Substitutions in a minibinder against a pneumococcal LanC family protein

The starting design was a 76-residue minibinder that laid two helices against its target, a lanthionine synthetase LanC family protein from Streptococcus pneumoniae (possibly a single domain of it). All structures were computed, and the effect of each substitution was inferred from the predicted interface, not measured.

Target sequence: FQYSLLFGDAGYLWLLLHLFSISKNQYYLQLANVTAKKLIENYDTLEEIDFALGKSGVLLSLIKYYQFTNDNTLKTFIHNSIWGNLSLFPTKRYSQRKHFRL

Starting design: SLEERLAGLKLLRLFLQENQSNFNQFTKDDIEEHGYGEDEKKEKRDFAKRVSDRLSEKIKDVEDEIAETEAQIAAQ

Co-folded model of the target and the binder:
């Protein structure tokens, strides 16, 4: 069981929202609400910044969640996370002390 | 099976395409809603474009895998 973005809670949130949109079954939205709360509460503890594994992927799923909720608190969270931390989407090449992988 | 792999790749493509569209729309609207100066708007638009371009690269990779998988199914 992998906890990557595509198969972790962020991917799960996306899938739940997709299933809700086609089925109108409130159970999927209830699960999405719980999952989104977990992602928001744990956002600052994520160390990975990569699109697939870290904060960037969580933000993408939360943008979809915002479309269903129109929650202004969530909108502010997403705004601050996108613009307040440009290192989520690094533009510089890896070069020196960060050459070693974890 | 190849058919299950193809279905998964198409779901992944949908995921990436929809996220790109949602990100582009969210950032566009957010920049327009704030009274940033033109230099700051350009910086934010440039950043958003870099993210969207990375998503396009991943979408292309998935599309290539879809095409390869479809060719394998046709060769059965």
């Amino acid at each position: 069981f992998q906890y990557s973005l595509l198969f972790g809670d962020a991917g799960y949130l996306w899938l739940l929202l997709h299933l809700f949109s086609i089925s109108k079954n409130q159970y999927y939205l209830q699960l999405a609400n719980v999952t989104a709360k977990k992602l928001i509460e744990n956002y600052d503890t994520l160390e990975e910044i990569d699109f697939a594994l870290g904060k960037s992927g969580v933000l993408l799923s939360l943008i979809k969640y915002y479309q269903f909720t129109n929650d202004n608190t969530l909108k502010t969270f997403i705004h601050n996370s996108i613009w307040g931390n440009l290192s989520l989407f690094p533009t510089k090449r890896y070069s020196q002390r960060k050459h070693f992988r974890l | 099976s190849l058919e299950e792999r193809l279905a998964g790749l198409k779901l992944l493509r949908l995921f990436l395409q929809e996220n790109q569209s949602n990100f582009n729309q969210f950032t566009k609207d957010d920049i327009e809603e704030h009274g940033y100066g033109e230099d700051e708007k350009k910086e934010k638009r440039d950043f958003a474009k870099r993210v969207s371009d990375r998503l396009s690269e991943k979408i292309k990779d998935v599309e290539d895998e879809i095409a390869e998988t479809e060719a394998q199914i046709a060769a059965q």

The binder's first helix supplied most of the interface. Its Leu11, Leu14, Phe15 and Glu18 gathered around target Trp14, its Phe26 lay in a largely hydrophobic patch, and its Asp30 hydrogen-bonded to target His79 and Trp83. The second helix ran back past target Trp83, Leu86, Phe89 and Phe51. Each design below was made from, and compared with, the best design so far.

1. F15Y was predicted to improve binding and was carried forward. Both the old phenylalanine and the new tyrosine packed against target Trp14 from the first helix. The added hydroxyl may suit a partly exposed site, but no new hydrogen bond appeared to account for the gain.

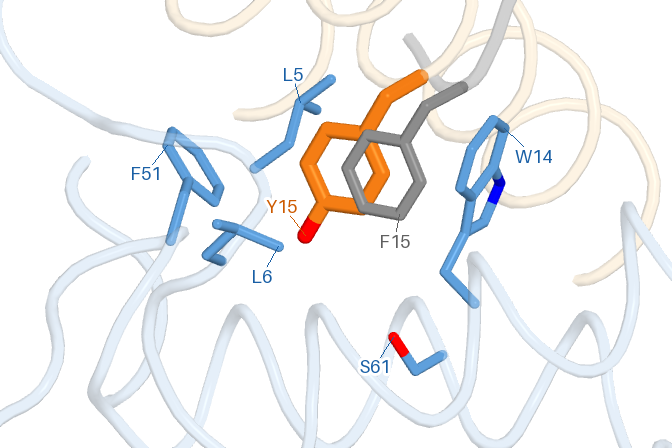
F15Y beside target Leu5, Leu6 and Trp14, with the old side chain in gray, the new one in orange and target residues in blue. Throughout, dashed lines are the polar contacts of just the one model drawn; the text counts only contacts that most of the models share.

2. E57D was predicted to be neutral and was not kept. Neither glutamate nor aspartate made a lasting contact with the target from this second-helix position, so shortening the side chain while keeping its charge probably mattered little. Binder Val51 lost its contact with target Phe89 at no evident cost.

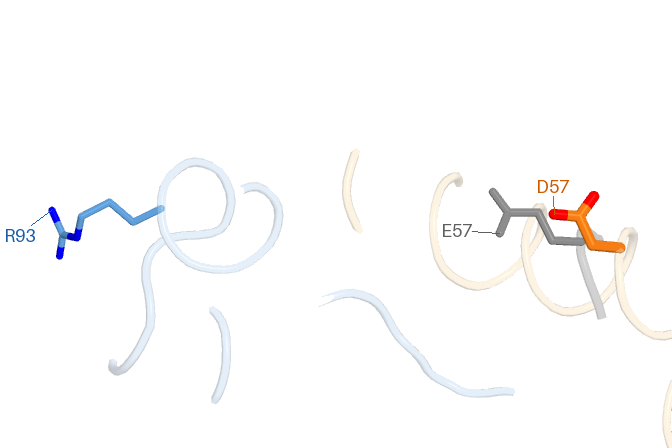
E57D shown with target Arg93.

3. N22E was computed to be unfavorable. Asn22, in the binder's first helix, had hydrogen-bonded to target Gln67, whereas glutamate packed against target Lys64 and formed a salt bridge with it. Binder Glu18, already paired with that lysine, lost its hydrogen bond to target Trp14. The two carboxylates may have competed for one partner.

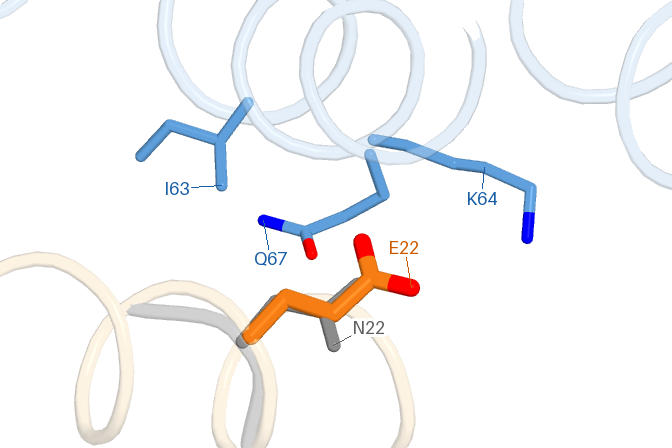
N22E with target Ile63, Lys64 and Gln67.

4. L55W was predicted to impair binding. Leu55, on the binder's second helix, had rested against target Phe51, and tryptophan lay against target Leu60 instead. Binder Thr27 picked up target Ile82, while binder Val51 parted from target Phe89. The indole was perhaps too bulky for a space that fitted leucine.

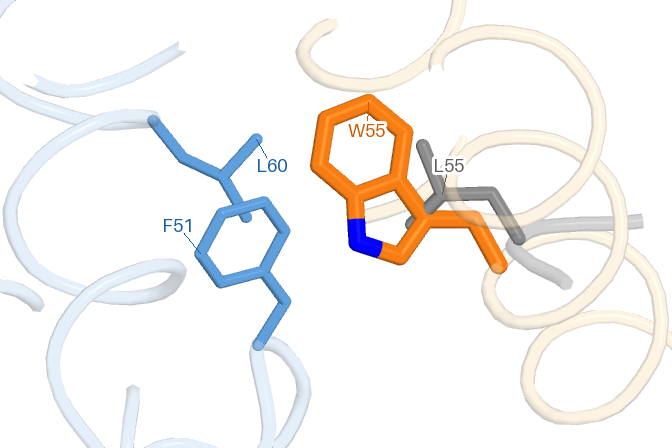
L55W with target Phe51 and Leu60.

5. D30Y was predicted to destabilize the complex severely. Asp30, late in the binder's first helix, had packed against target His79 and hydrogen-bonded to both that residue and target Trp83. The tyrosine design could not be placed reliably, so its contacts were unknown. A large phenol probably could not reproduce the bonds of a compact carboxylate.

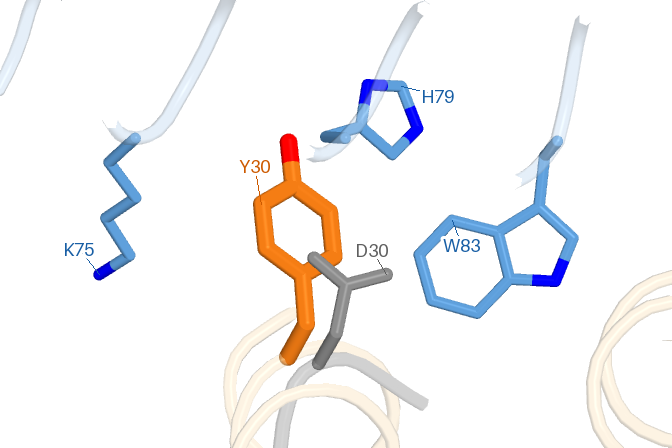
D30Y with target Lys75, His79 and Trp83.

6. L55F was predicted to be harmful. Phenylalanine kept the leucine's contact with target Phe51 and also reached target Leu60, so the contacts alone did not explain the loss. Together with the tryptophan result, this suggested that the site prefers a smaller aliphatic side chain to a rigid ring.

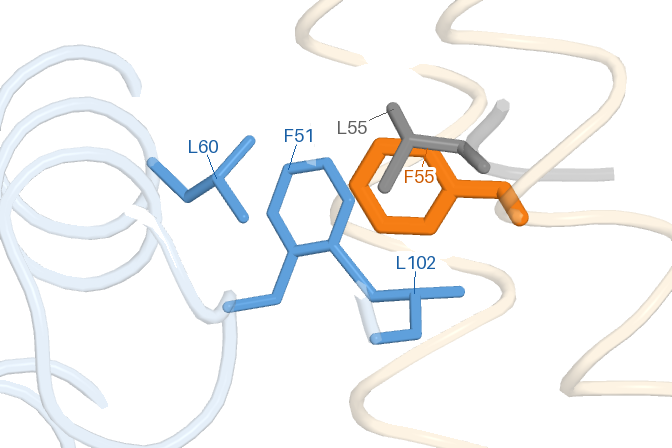
L55F with target Phe51, Leu60 and Leu102.

7. F26L was computed to be highly unfavorable. From the first helix, binder Phe26 had nestled among target Ile63, Tyr66, Lys75, Ile78 and Ile82. With leucine, the prediction gave no trustworthy arrangement of the complex. Since leucine is also hydrophobic, the patch appeared to need the reach and broad face of the ring.

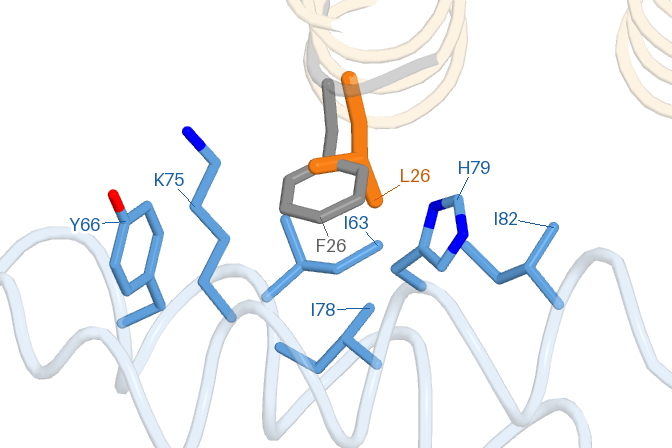
F26L laid onto the earlier design's pose, among target Ile63, Tyr66, Lys75, Ile78, His79 and Ile82.

8. E18R was predicted to be deleterious. Binder Glu18 had accepted a hydrogen bond from target Trp14 and formed a salt bridge with target Lys64. Arginine lost both and simply leaned on the tryptophan, and a new contact between binder Thr27 and target Ile82 did not compensate. A positive charge near the lysine was likely a poor match.

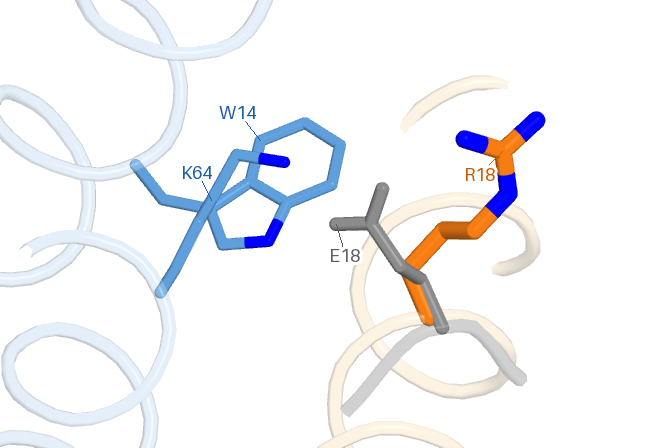
E18R with target Trp14 and Lys64.

9. N19W was predicted to impair binding greatly. Asn19, midway along the binder's first helix, had sat against target Leu60, and with tryptophan there the binder's position became uncertain. A plausible reading is that so large a ring left the helix no room to settle onto the target.

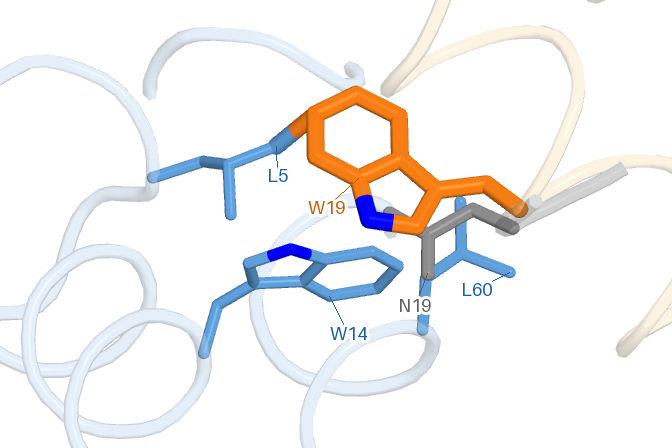
N19W with target Leu5, Trp14 and Leu60.

10. Y15V was predicted to be harmless, but without a gain the tyrosine stayed. Valine kept the contact with target Trp14 and added target Leu5. The binder shifted, so that its Leu11 and Leu14 left target Trp14 while its Leu12 and Thr27 met target Leu102 and Ile82, respectively. An aromatic ring thus seemed dispensable here, perhaps because the helix could repack.

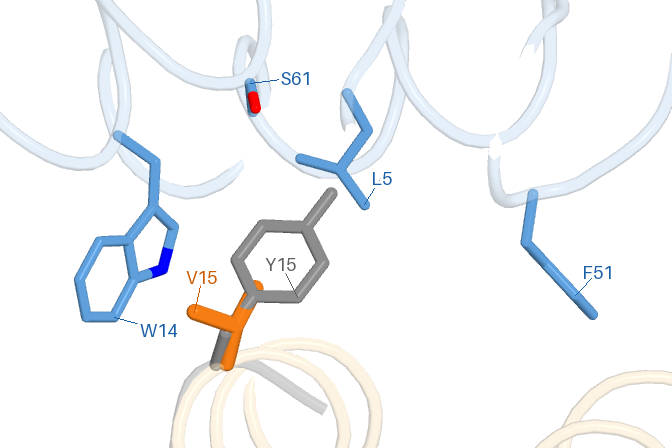
Y15V with target Leu5, Trp14, Phe51 and Ser61.

11. E33W was computed to be neutral and was set aside. Glu33, at the end of the binder's first helix, had formed a salt bridge with target Lys75, while tryptophan found no consistent partner. That ion pair probably contributed little, as is common at the solvated rim of an interface.

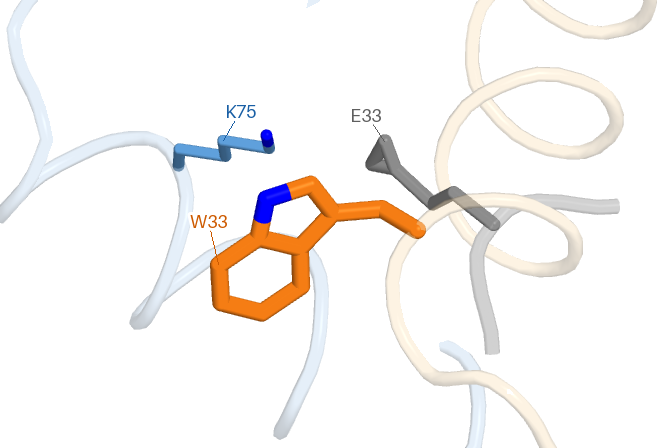
E33W shown with target Lys75.

12. E18D was predicted to stabilize the complex greatly, and F15Y+E18D became the best design so far. Aspartate preserved the hydrogen bond to target Trp14 and the salt bridge with target Lys64, and it also packed against the tryptophan. Binder Leu14 gained a contact with target His18. The shorter acid may have drawn the helix closer and had less flexibility to lose on binding, while retaining the charge that arginine had reversed.

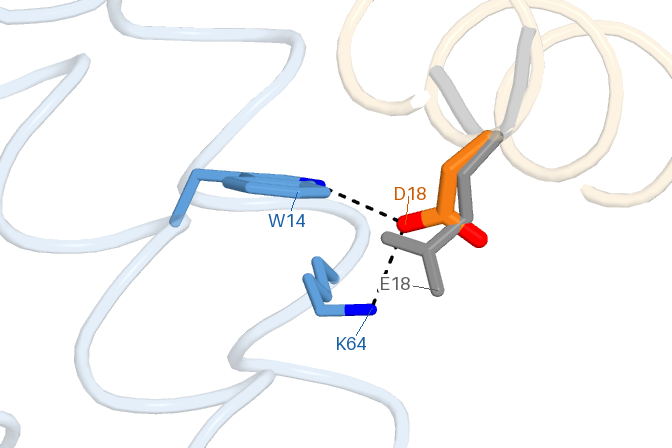
E18D with target Trp14 and Lys64.

13. K44Y was predicted to destabilize the complex. Lys44, on the binder's second helix, had lain against target Trp83, and tyrosine touched target Ile82 as well. The binder moved, bringing its Leu11 to target Leu6 and its Tyr36 into a hydrogen bond and packing with target His79. However, target Trp83 lost its packing with binder Thr27 and Ile31 and its hydrogen bond to binder Asp30, which probably outweighed the gains.

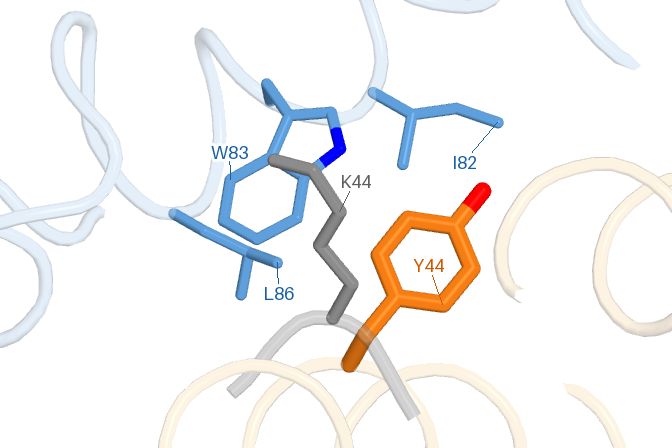
K44Y with target Ile82, Trp83 and Leu86.

14. R54H was predicted to leave binding about the same and was not adopted. Arg54, on the binder's second helix, had packed against target Phe51 and Thr91. Histidine kept the threonine contact but exchanged the phenylalanine for target Pro90, hydrogen-bonding to its backbone. The trade appeared to be an even one.

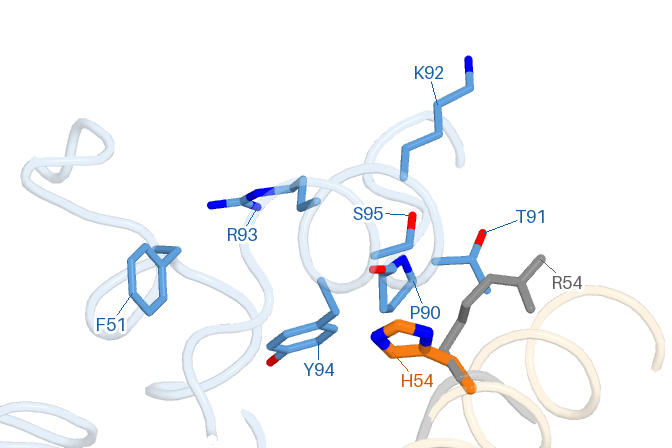
R54H with target Phe51, Pro90 and Thr91.

15. E65K was predicted to be strongly deleterious. Glu65, far along the binder's second helix, had only grazed target Phe100, and lysine made no persistent contact. Binder Leu14 also lost target His18. These small changes did not explain so large an effect, though the reversed charge might have been repelled by target Arg101.

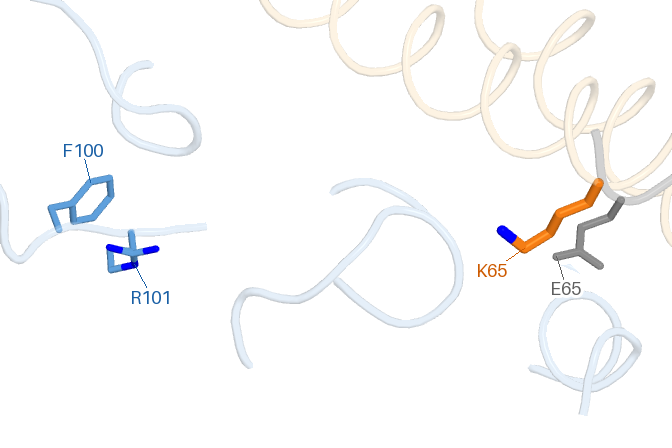
E65K with target Phe100 and Arg101.

16. L12S was predicted to be beneficial and joined F15Y+E18D in the best design so far. Leu12, early in the binder's first helix, had by this stage only brushed target Tyr3, whereas serine hydrogen-bonded to that residue's backbone. A small hydroxyl side chain probably suited the exposed main chain of this target loop better than a loosely placed hydrocarbon.

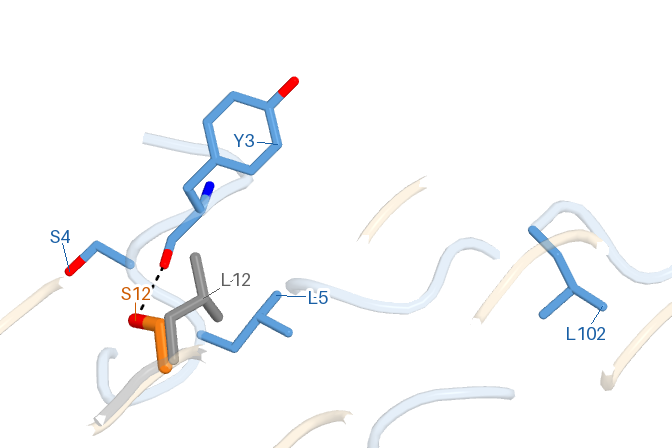
L12S with target Tyr3, Ser4, Leu5 and Leu102.

17. F47Y was computed to be neither favorable nor unfavorable, and phenylalanine was retained. Both rings packed against target Trp83 and Leu86 from the second helix. Tyrosine also touched target Phe89 and hydrogen-bonded to the backbone of target Leu86 and Phe89. Those bonds may only have repaid the cost of removing water from the hydroxyl.

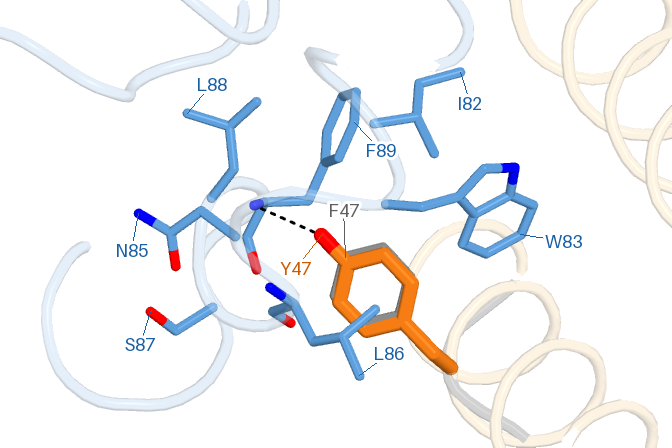
F47Y with the old binder laid onto the new pose, beside target Trp83, Leu86 and Phe89.

18. V51Y was predicted to be neutral and was not kept. Val51, on the binder's second helix, had contacted target Phe51, and tyrosine extended that contact to target Ser56, Leu60 and Phe89. There was apparently room for a ring, but covering more surface brought no predicted benefit.

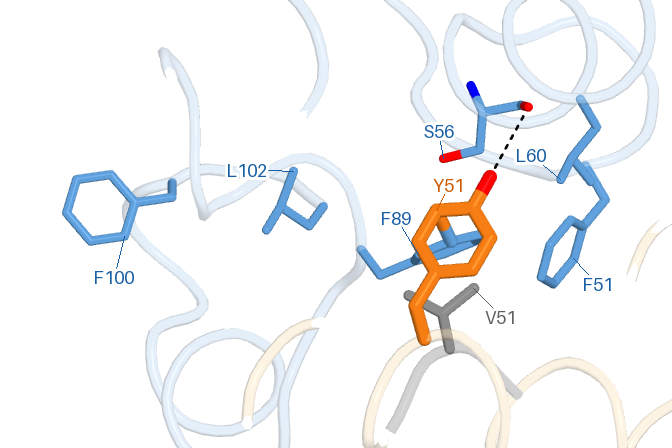
V51Y with target Phe51, Ser56, Leu60 and Phe89.

The best design overall was L12S+F15Y+E18D. Its interface was modelled with confidence, and it was predicted to bind far better than the starting design.

Final design: SLEERLAGLKLSRLYLQDNQSNFNQFTKDDIEEHGYGEDEKKEKRDFAKRVSDRLSEKIKDVEDEIAETEAQIAAQ

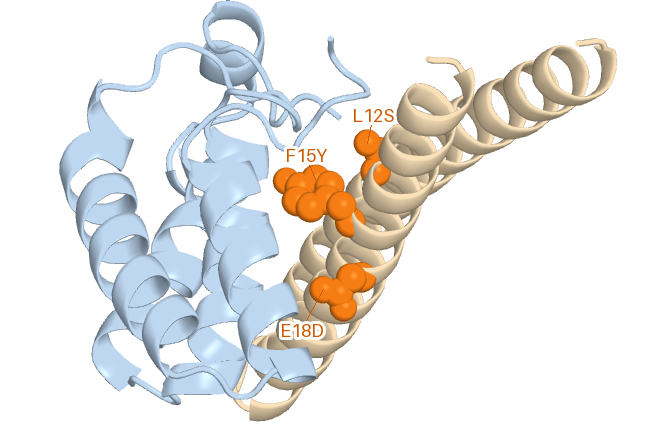
The whole final complex, with the target in pale blue, the binder in pale orange and the side chains of L12S+F15Y+E18D as orange spheres.

The predictions favored an interface carried mainly by the binder's first helix. They called for an acid at position 18, with aspartate much preferred, to engage target Trp14 and Lys64; a phenylalanine at 26 to fill the patch around target Ile63, Tyr66 and Ile82; and an aspartate at 30 to link target His79 and Trp83. They also favored serine at binder position 12, against the backbone of target Tyr3, and tyrosine over phenylalanine at 15, where valine did about as well as tyrosine. The binder's Asn19, Asn22, Lys44, Leu55 and Glu65 were each preferred to the replacements tried, while its positions 33, 47, 51, 54 and 57 tolerated a change without gain.

The predictions disfavored bulky aromatics at binder positions 19, 30, 44 and 55, leucine in place of the ring at 26, a second acid near target Lys64 at 22, and a positive charge at 18 or 65. Against this target, well-placed short polar side chains were predicted to help more than large ones that merely touched more of the surface.